# Mutating a nanobody against a PilT domain protein

The target is a PilT domain-containing protein from the TACK group of archaea, possibly a single domain of it. The site is mostly helical, with hydrophobic side chains lying among lysines and glutamates.

Target sequence: MRLIDTSVLIEDVKKGVYEEGAISSITLIEVLRGIAPEKRVMVKELLEKSYELKSLDNEAILKYCELYDALKEKENLIRDADLLIASVAIAKNLELMTKDKDFERQKDLGLKLKLEK

Starting nanobody: EVQLVESGGGLVQPGGSLRLSCAASGFLSFFELLSWVRQAPGKGLEWVADISNRWGSEYYVDSVKGRFTISRDNAKKSLYLQMNSLRAEDTAVYYCARRNILDIDDGNFDHRGQGTLVTVSS

Predicted complex (target, then binder):
Amino acid sequence: MRLIDTSVLIEDVKKGVYEEGAISSITLIEVLRGIAPEKRVMVKELLEKSYELKSLDNEAILKYCELYDALKEKENLIRDADLLIASVAIAKNLELMTKDKDFERQKDLGLKLKLEK
Amino acid sequence: EVQLVESGGGLVQPGGSLRLSCAASGFLSFFELLSWVRQAPGKGLEWVADISNRWGSEYYVDSVKGRFTISRDNAKKSLYLQMNSLRAEDTAVYYCARRNILDIDDGNFDHRGQGTLVTVSS
Repeated sequence: MRLIDTSVLIEDVKKGVYEEGAISSITLIEVLRGIAPEKRVMVKELLEKSYELKSLDNEAILKYCELYDALKEKENLIRDADLLIASVAIAKNLELMTKDKDFERQKDLGLKLKLEK
Repeated sequence: EVQLVESGGGLVQPGGSLRLSCAASGFLSFFELLSWVRQAPGKGLEWVADISNRWGSEYYVDSVKGRFTISRDNAKKSLYLQMNSLRAEDTAVYYCARRNILDIDDGNFDHRGQGTLVTVSS
């Protein structure tokens, strides 16, 4: 099972393409904030039926802080949303599917990565 | 490609009932909703109800909740709208439509049928 990042999810849904997988709560937030407020509950429910939701749990929270420190020390920080998604992937031992090459910065920190072209 | 054809409109008294049908032939993608929308005389399009393609989840505008029921028969490839306790303000041309769950803009019902007229009058 792979963790699907936000840009891949949006593209797949718009194209009507479905593969079984997981999404993080961060990805769900990113998608829902782009939806009209009165439709957010409906879209949230449909996405939760389509994908397994991986919440930001205690292990992911601590992993985020670990990754943040390591990347800050190297002056190599990425967006907070991406770092949170990577933290969920690492904490849950899931391969992250993304088109964003910025995630390669975390491969030596434990991130399993599938880059989509 | 989905082709949409509505039927079942007509004249009905207030408090009455009517059942609309939509023949929804063709293939729908995983993330599509089938919808009923309506256009009252001189007004814009108003969303009425959705049913999700894969799971059959139903969603209604507040003004019809408890009075209207959206349903689907996959074997007949048909979408239905059971309308009960009809009111004069329900008078409109009713369309069935398809939409992607992420493409929910106001008035974005471009893939819809020709419509069927419902008139609620004494």

Numbering is sequential along each chain, not by an antibody scheme. Residues belong to the binder unless marked as the target's.

Initially, the first binding loop, CDR1, sets two phenylalanines against target Tyr18. CDR2 follows the helix from target Lys39 to Lys49, and CDR3 reaches target Ile10, Val13 and Leu46.

Each candidate is compared with the reference, the best design so far. All structures and outcomes are computed, and none is confirmed by experiment.

## Trp55 to His, Ile104 to Thr

Is this pair likely to hurt the interaction?

Result: Yes, it is predicted to hurt. In the reference, Trp55 rests against target Leu46 and Lys49, and Ile104 against target Lys39. Both replacements are smaller and more polar, but the candidate cannot be placed reliably, so its contacts offer no explanation.

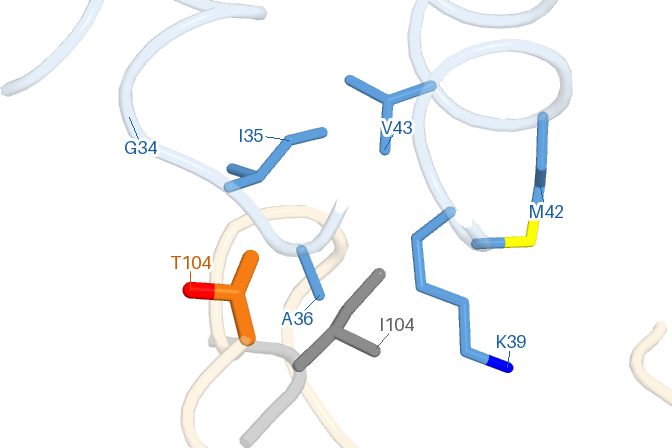
Ile104 to Thr, with the old side chain gray, the new one orange, and target residues including Ile35 and Lys39 blue. Throughout, dashed lines are the polar contacts of just the one model drawn; the text goes by what most predictions agree on, which may be fewer bonds.

## Ser57 to Val, Ile104 to Thr

Are these mutations expected to increase affinity?

Result: Yes, an increase is expected, and both enter the reference. In CDR2, Val57 trades serine's hydrogen bond to target Lys49 for packing against target Leu46 and Lys49. Position 104 shifts from target Lys39 to Ile35, and Trp55 gains a hydrogen bond to target Ser50. Valine plausibly suits the leucine and the lysine's hydrocarbon stem, though its effect is not isolated.

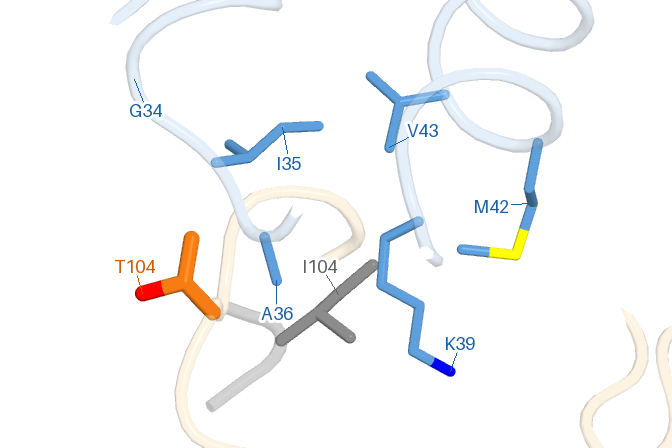
Ile104 to Thr, with target Ile35, Lys39 and Met42.

## Glu32 to Tyr, Arg54 to Ala, Ile101 to Val

How does this candidate fare against the reference?

Result: It is predicted to fare far worse. Glu32 and Arg54 have no lasting contacts, whereas Ile101 in CDR3 touches target Val13 and Leu46. Shortening it might loosen that packing, but no dependable complex emerges to separate the three effects.

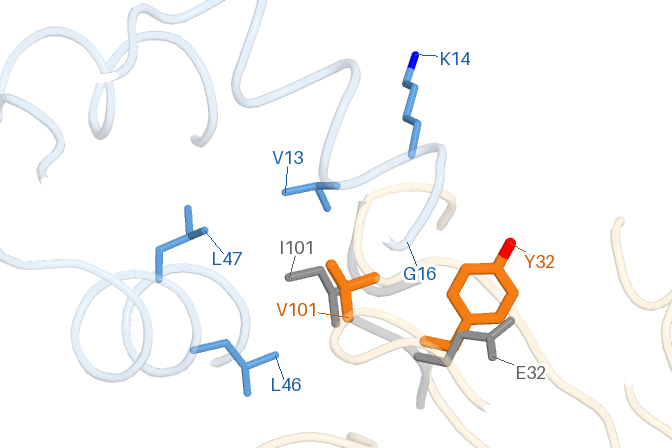
Ile101 to Val and Glu32 to Tyr, with target Val13, Lys14 and Leu46.

## Ser29 to Gly, Trp55 to His, Asp106 to Pro

Does this candidate bind more tightly than the reference?

Result: No, predicted binding is much weaker. Ser29 grazes target Gly16, Trp55 engages target Leu46, Lys49 and Ser50, and Asp106 forms a salt bridge with target Lys39 while sitting near the like-charged target Glu38. Proline removes that charge and may bend CDR3, but the new arrangement is uncertain.

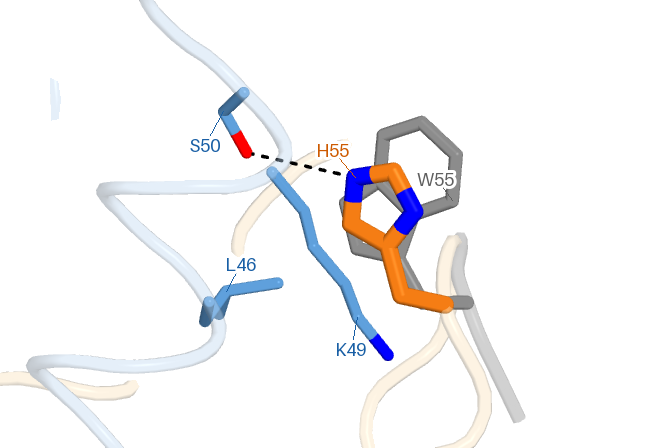
Trp55 to His, with target Leu46, Lys49 and Ser50.

## Ser52 to Thr, Ile101 to Val

Frankly, is this pair bad news for binding?

Result: Yes, modelled binding suffers badly. Ser52 and Ile101 both meet target Leu46, and Ile101 also meets target Val13. One side chain gains a carbon and the other loses one, yet the binder finds no convincing position. The contacts do not explain so large a loss.

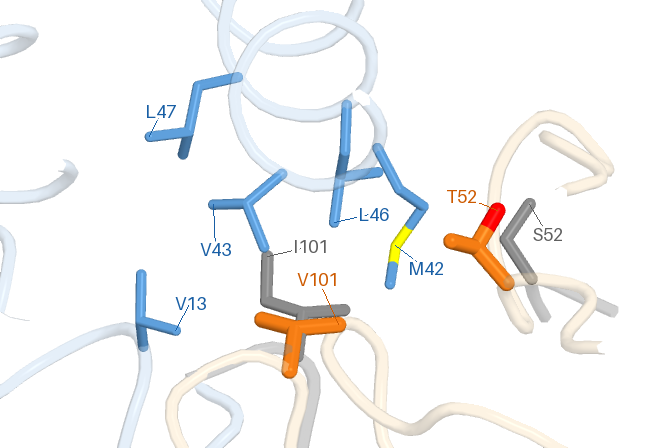
Ser52 to Thr and Ile101 to Val, with target Val13, Met42 and Leu46.

## Ser52 to Phe, Asn100 to Gln

Would you expect these mutations to harm the interaction?

Result: Yes, harm is predicted. Phe52 keeps serine's contact with target Leu46. In CDR3, Asn100 hydrogen-bonds to the backbone of target Val13, while the longer Gln100 bonds to that of target Lys14. Either this shift or phenylalanine's bulk could spoil the fit.

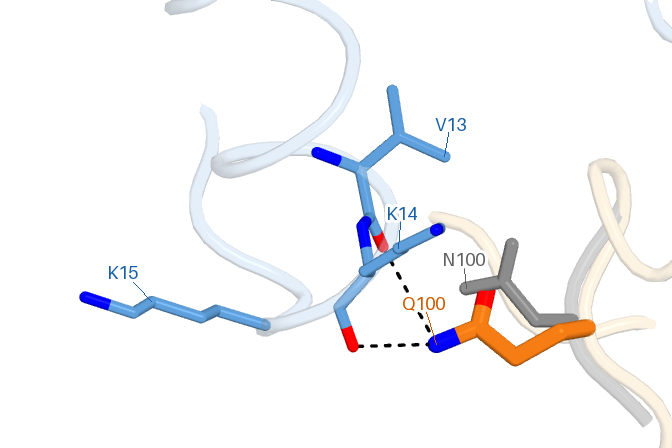
Asn100 to Gln, with target Val13, Lys14 and Lys15.

## Phe30 to Leu, Asp106 to Ala

Should affinity rise with this pair?

Result: No, a large decrease is expected. Phe30 lies against target Tyr18 and Ser50, and Asp106 pairs with target Lys39. Losing either the aromatic ring or the negative charge could matter, but there is no trustworthy structure to consult.

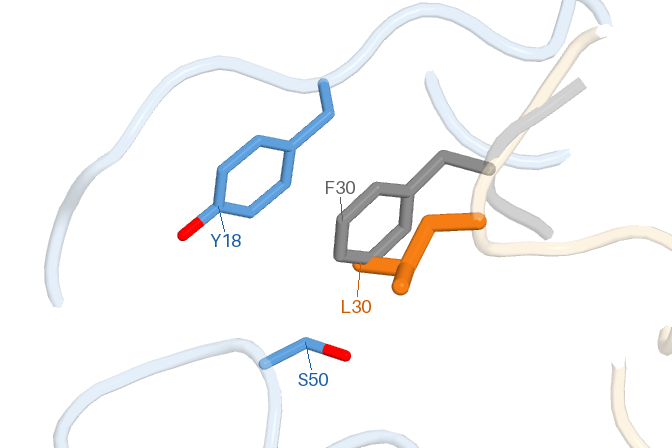
Phe30 to Leu, with target Tyr18 and Ser50.

## Trp55 to Glu, Asn100 to Asp

How does a candidate with two added acids compare with the reference?

Result: It fares worse in the prediction. Glu55 has a backbone hydrogen bond with target Lys49 but lacks tryptophan's packing, and Val57 leaves target Leu46 for Met42. Asp100 gives up target Val13 for a backbone hydrogen bond with target Lys39. Acids might seem natural partners for these lysines, yet neither forms a salt bridge.

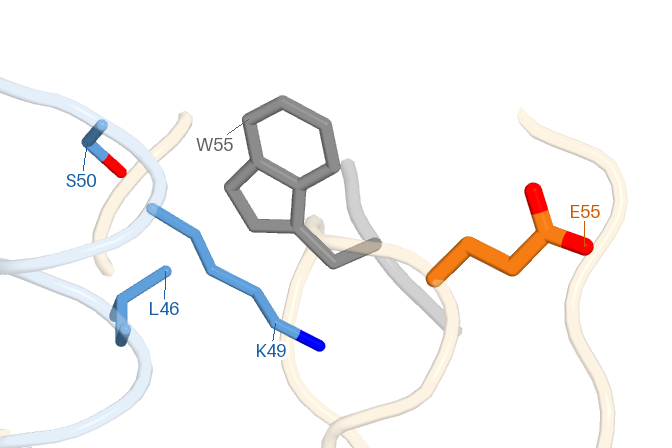
Trp55 to Glu, with target Leu46, Lys49 and Ser50.

## Ser29 to Gly, Asn100 to Arg

Is binding tighter with these two mutations?

Result: No, computed binding is weaker. Gly29 loses a faint contact with target Gly16. Arg100 forfeits the hydrogen bond to target Val13 and only brushes target Lys39. Ile101 gains contacts with target Lys39 and Val43, apparently too little to compensate.

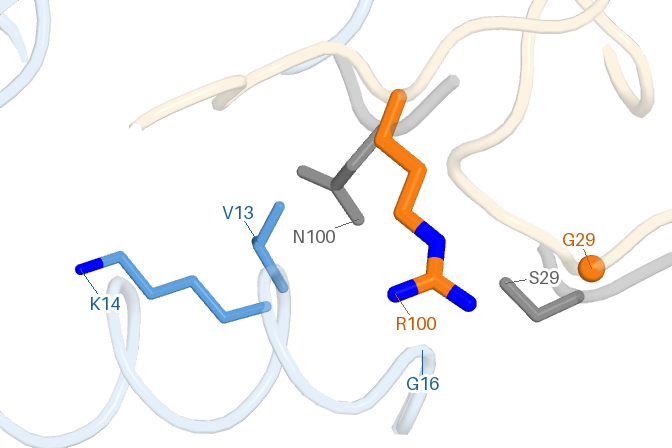
Asn100 to Arg and Ser29 to Gly, with target Val13, Lys14 and Gly16.

## Val57 to Leu, Ile101 to Pro, Leu102 to Tyr

Do these three spell trouble for binding?

Result: No, the prediction is about neutral, and the reference stays. Leu57 adds target Glu45 to its contacts. Pro101 keeps target Val13 and gains a backbone hydrogen bond with target Lys39, but loses target Leu46. The larger Tyr102 leaves target Val13 and extends to target Val31, Gly34 and Ile35. Gains and losses may cancel.

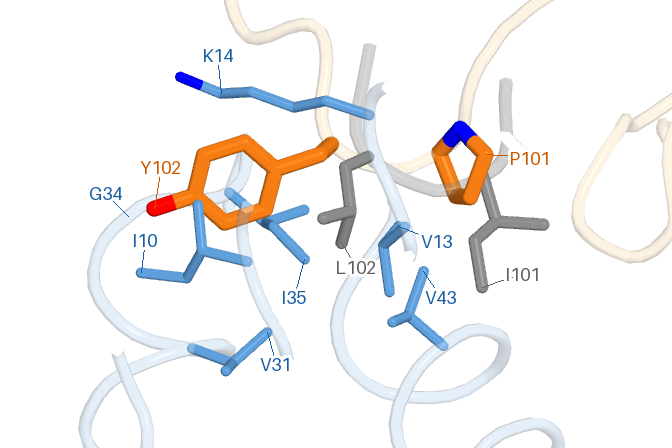
Leu102 to Tyr and Ile101 to Pro, with target Ile10, Val13, Val31 and Ile35.

## Asp50 to Lys, Trp55 to Asp

Is the interaction likely to suffer from this pair?

Result: Yes, severely, according to the prediction. Asp50 in CDR2 forms a salt bridge with target Lys39, so lysine would put like charges together. Aspartate also offers little to replace tryptophan against target Leu46. Both reasons are inferences, since the complex is poorly defined.

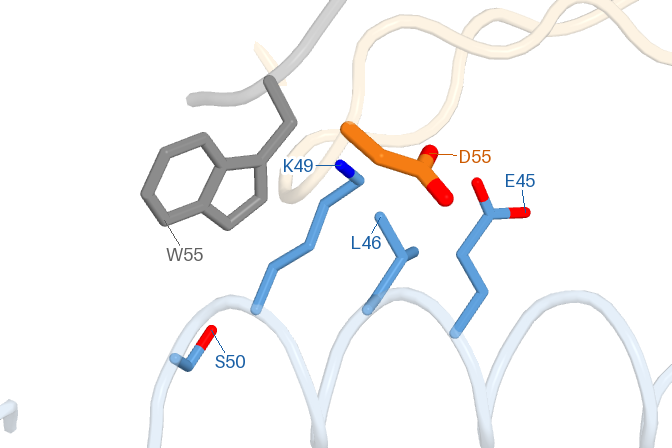
Trp55 to Asp, overlaid on the reference pose, with target Leu46, Lys49 and Ser50.

## Asp50 to Leu, Leu102 to His

Can we expect higher affinity here?

Result: No, a steep fall is expected. Leu50 cannot form the salt bridge with target Lys39, and His102 brings a polar ring to where leucine meets target Ile10, Val13 and Lys14. Either may be costly, but the new contacts cannot be assigned.

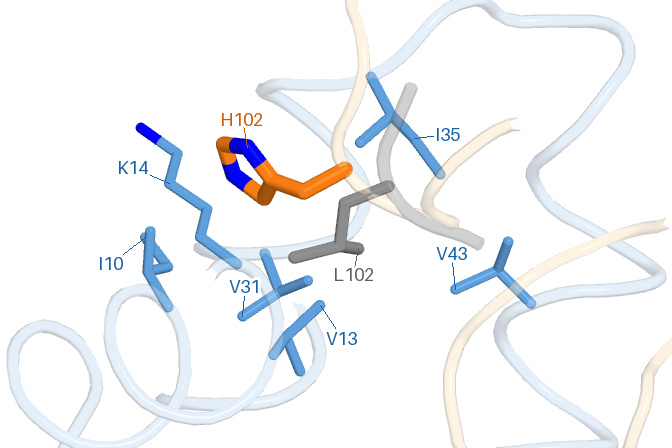
Leu102 to His, with target Ile10, Val13 and Lys14.

## Phe31 to Lys, Tyr59 to Phe

How does this candidate fare?

Result: Far worse, as modelled, with no settled placement. Phe31 nestles among target Val13, Gly16, Tyr18 and Tyr51, a largely nonpolar patch that probably suits a charge poorly. Phe59 also lacks the hydroxyl with which tyrosine bonds to target Glu45.

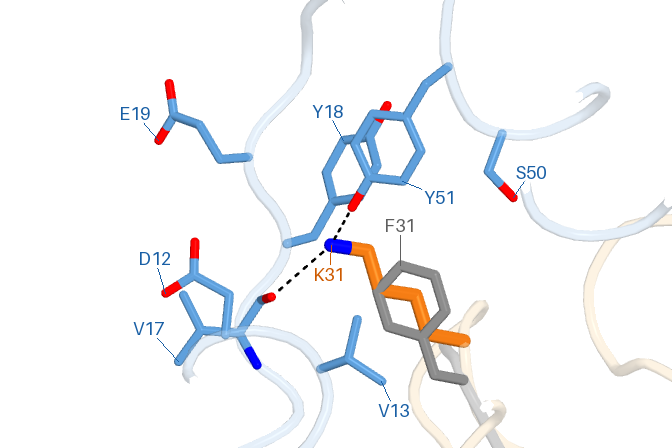
Phe31 to Lys, with target Val13, Tyr18 and Tyr51.

## Ser29 to Pro, Asp50 to Ser

Does this candidate hold the target more tightly?

Result: No, binding is predicted to weaken. Pro29 skims target Gly16 just as serine does. The binder's new Ser50 makes no steady contact, and Val57 slips off target Leu46. The missing salt bridge to target Lys39 is a plausible cause.

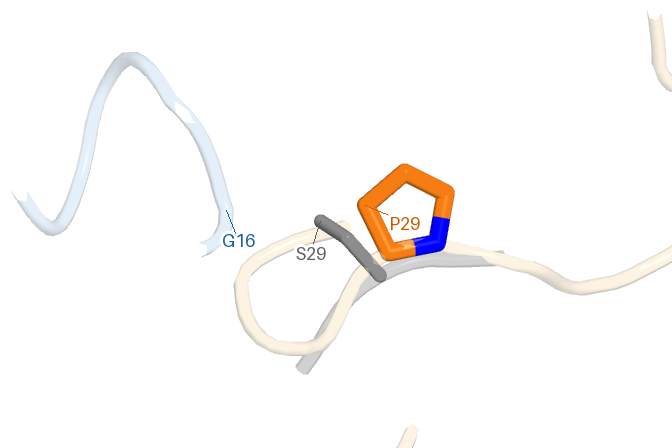
Ser29 to Pro, with target Gly16.

## Phe30 to Tyr, Glu58 to Ile

Plainly put, is this bad news for binding?

Result: No, predicted binding rises greatly, and both mutations join the reference. Tyr30 keeps the ring against target Tyr18 and Ser50 and adds a hydrogen bond to that serine. Position 58 has no steady contact before or after. Nearby, however, Asp50 and Val57 now touch target Met42, Tyr59 reaches target Glu38, and Val57 releases target Lys49. The new bond and a resettled CDR2 may both contribute.

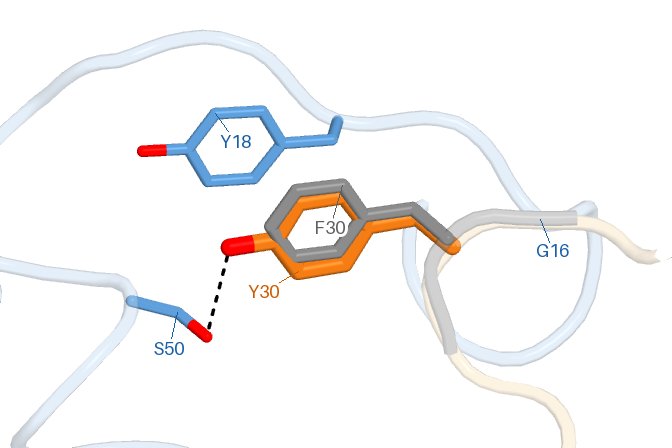
Phe30 to Tyr, with target Gly16, Tyr18 and Ser50.

## Phe31 to Arg, Ile101 to Leu

Are these mutations likely to damage the interaction?

Result: Yes, heavy damage is predicted. Arginine brings a charge to where Phe31 meets target Val13, Tyr18 and Tyr51. Leucine changes the branching where Ile101 fits against target Val13, Val43 and Leu46. Either could disturb nonpolar packing, though the candidate's orientation is unresolved.

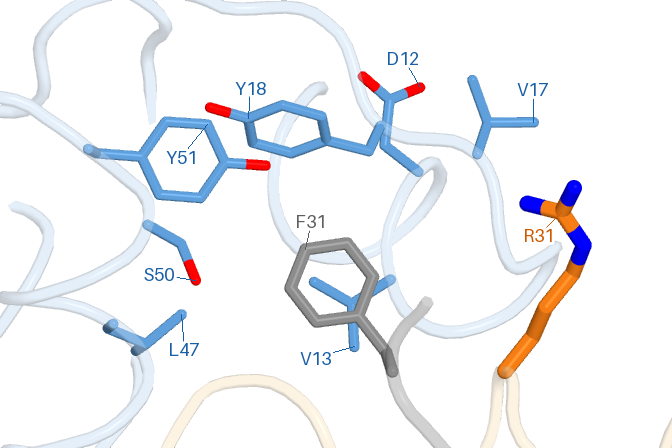
Phe31 to Arg, overlaid on the reference pose, with target Val13, Tyr18 and Tyr51.

## Ser52 to Thr, Trp55 to His, Arg99 to Ser

Is this trio expected to raise affinity?

Result: Yes, a rise is expected, and all three are carried forward. Thr52 keeps target Leu46 and adds target Met42. His55 preserves the packing against target Leu46 and Lys49 and hydrogen-bonds to that lysine's backbone. Ser99 removes a positive charge near target Lys39, probably easing repulsion. These gains seem to outweigh the packing lost by Leu33 and Asn100. Thr52 and His55 both appear in earlier losing candidates, so a combination's result need not apply to each member.

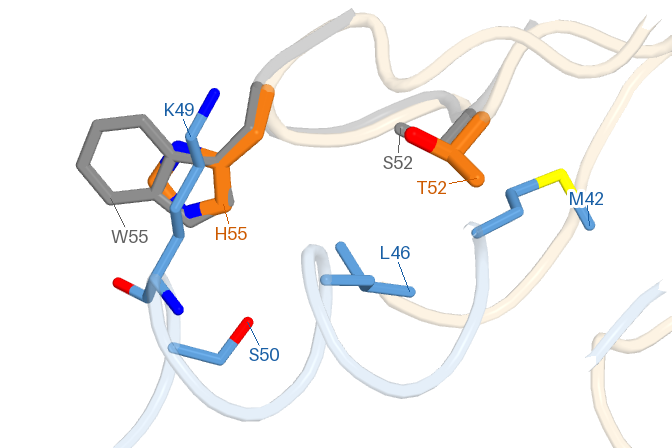
Trp55 to His and Ser52 to Thr, with target Met42, Leu46 and Lys49.

## His55 to Gly, Val57 to Ile, Ile58 to Thr

How do these CDR2 mutations fare against the reference?

Result: They are predicted to fare far worse. Gly55 only grazes target Lys49, losing histidine's packing and hydrogen bond. Ile57 keeps valine's partners, while Thr58 loses a light touch on target Met42. Tyr59 and Thr104 also shed contacts. The missing ring is a likely contributor, though it is not tested alone.

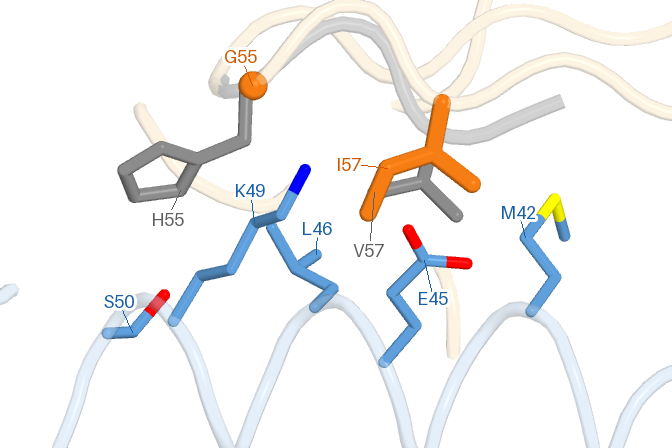
Val57 to Ile and His55 to Gly, with target Met42, Glu45, Leu46 and Lys49.

## What this target wants from a binder

The best design carries Phe30 to Tyr, Ser52 to Thr, Trp55 to His, Ser57 to Val, Glu58 to Ile, Arg99 to Ser and Ile104 to Thr. It is predicted to bind far better than the starting nanobody, through a confidently modelled interface.

Final sequence: EVQLVESGGGLVQPGGSLRLSCAASGFLSYFELLSWVRQAPGKGLEWVADITNRHGVIYYVDSVKGRFTISRDNAKKSLYLQMNSLRAEDTAVYYCARSNILDTDDGNFDHRGQGTLVTVSS

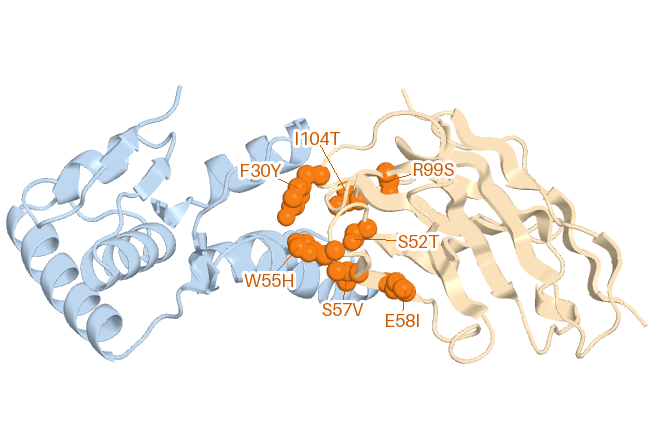
The final complex, with the target pale blue, the binder pale orange and the mutated side chains as orange spheres.

The predictions favor aromatic rings in CDR1: Tyr30 against target Tyr18 and bonded to target Ser50, and Phe31 among target Val13, Tyr18 and Tyr51. In CDR2, they favor an acid at position 50 for target Lys39, compact branched residues at 52 and 57 over target Met42 and Leu46, a hydrogen-bonding ring at 55, and Tyr59 along the helix.

In CDR3, they favor an uncharged residue at 99, Asn100 bonded to the backbone of target Val13, hydrophobic Ile101 and Leu102 around that same valine, and Thr104 against target Ile35.

They disfavor candidates that put a positive charge at 31, remove the acid at 50 or 106, replace Asn100, or put an acid or glycine at 55. Because every candidate combines mutations, each of these preferences remains an inference.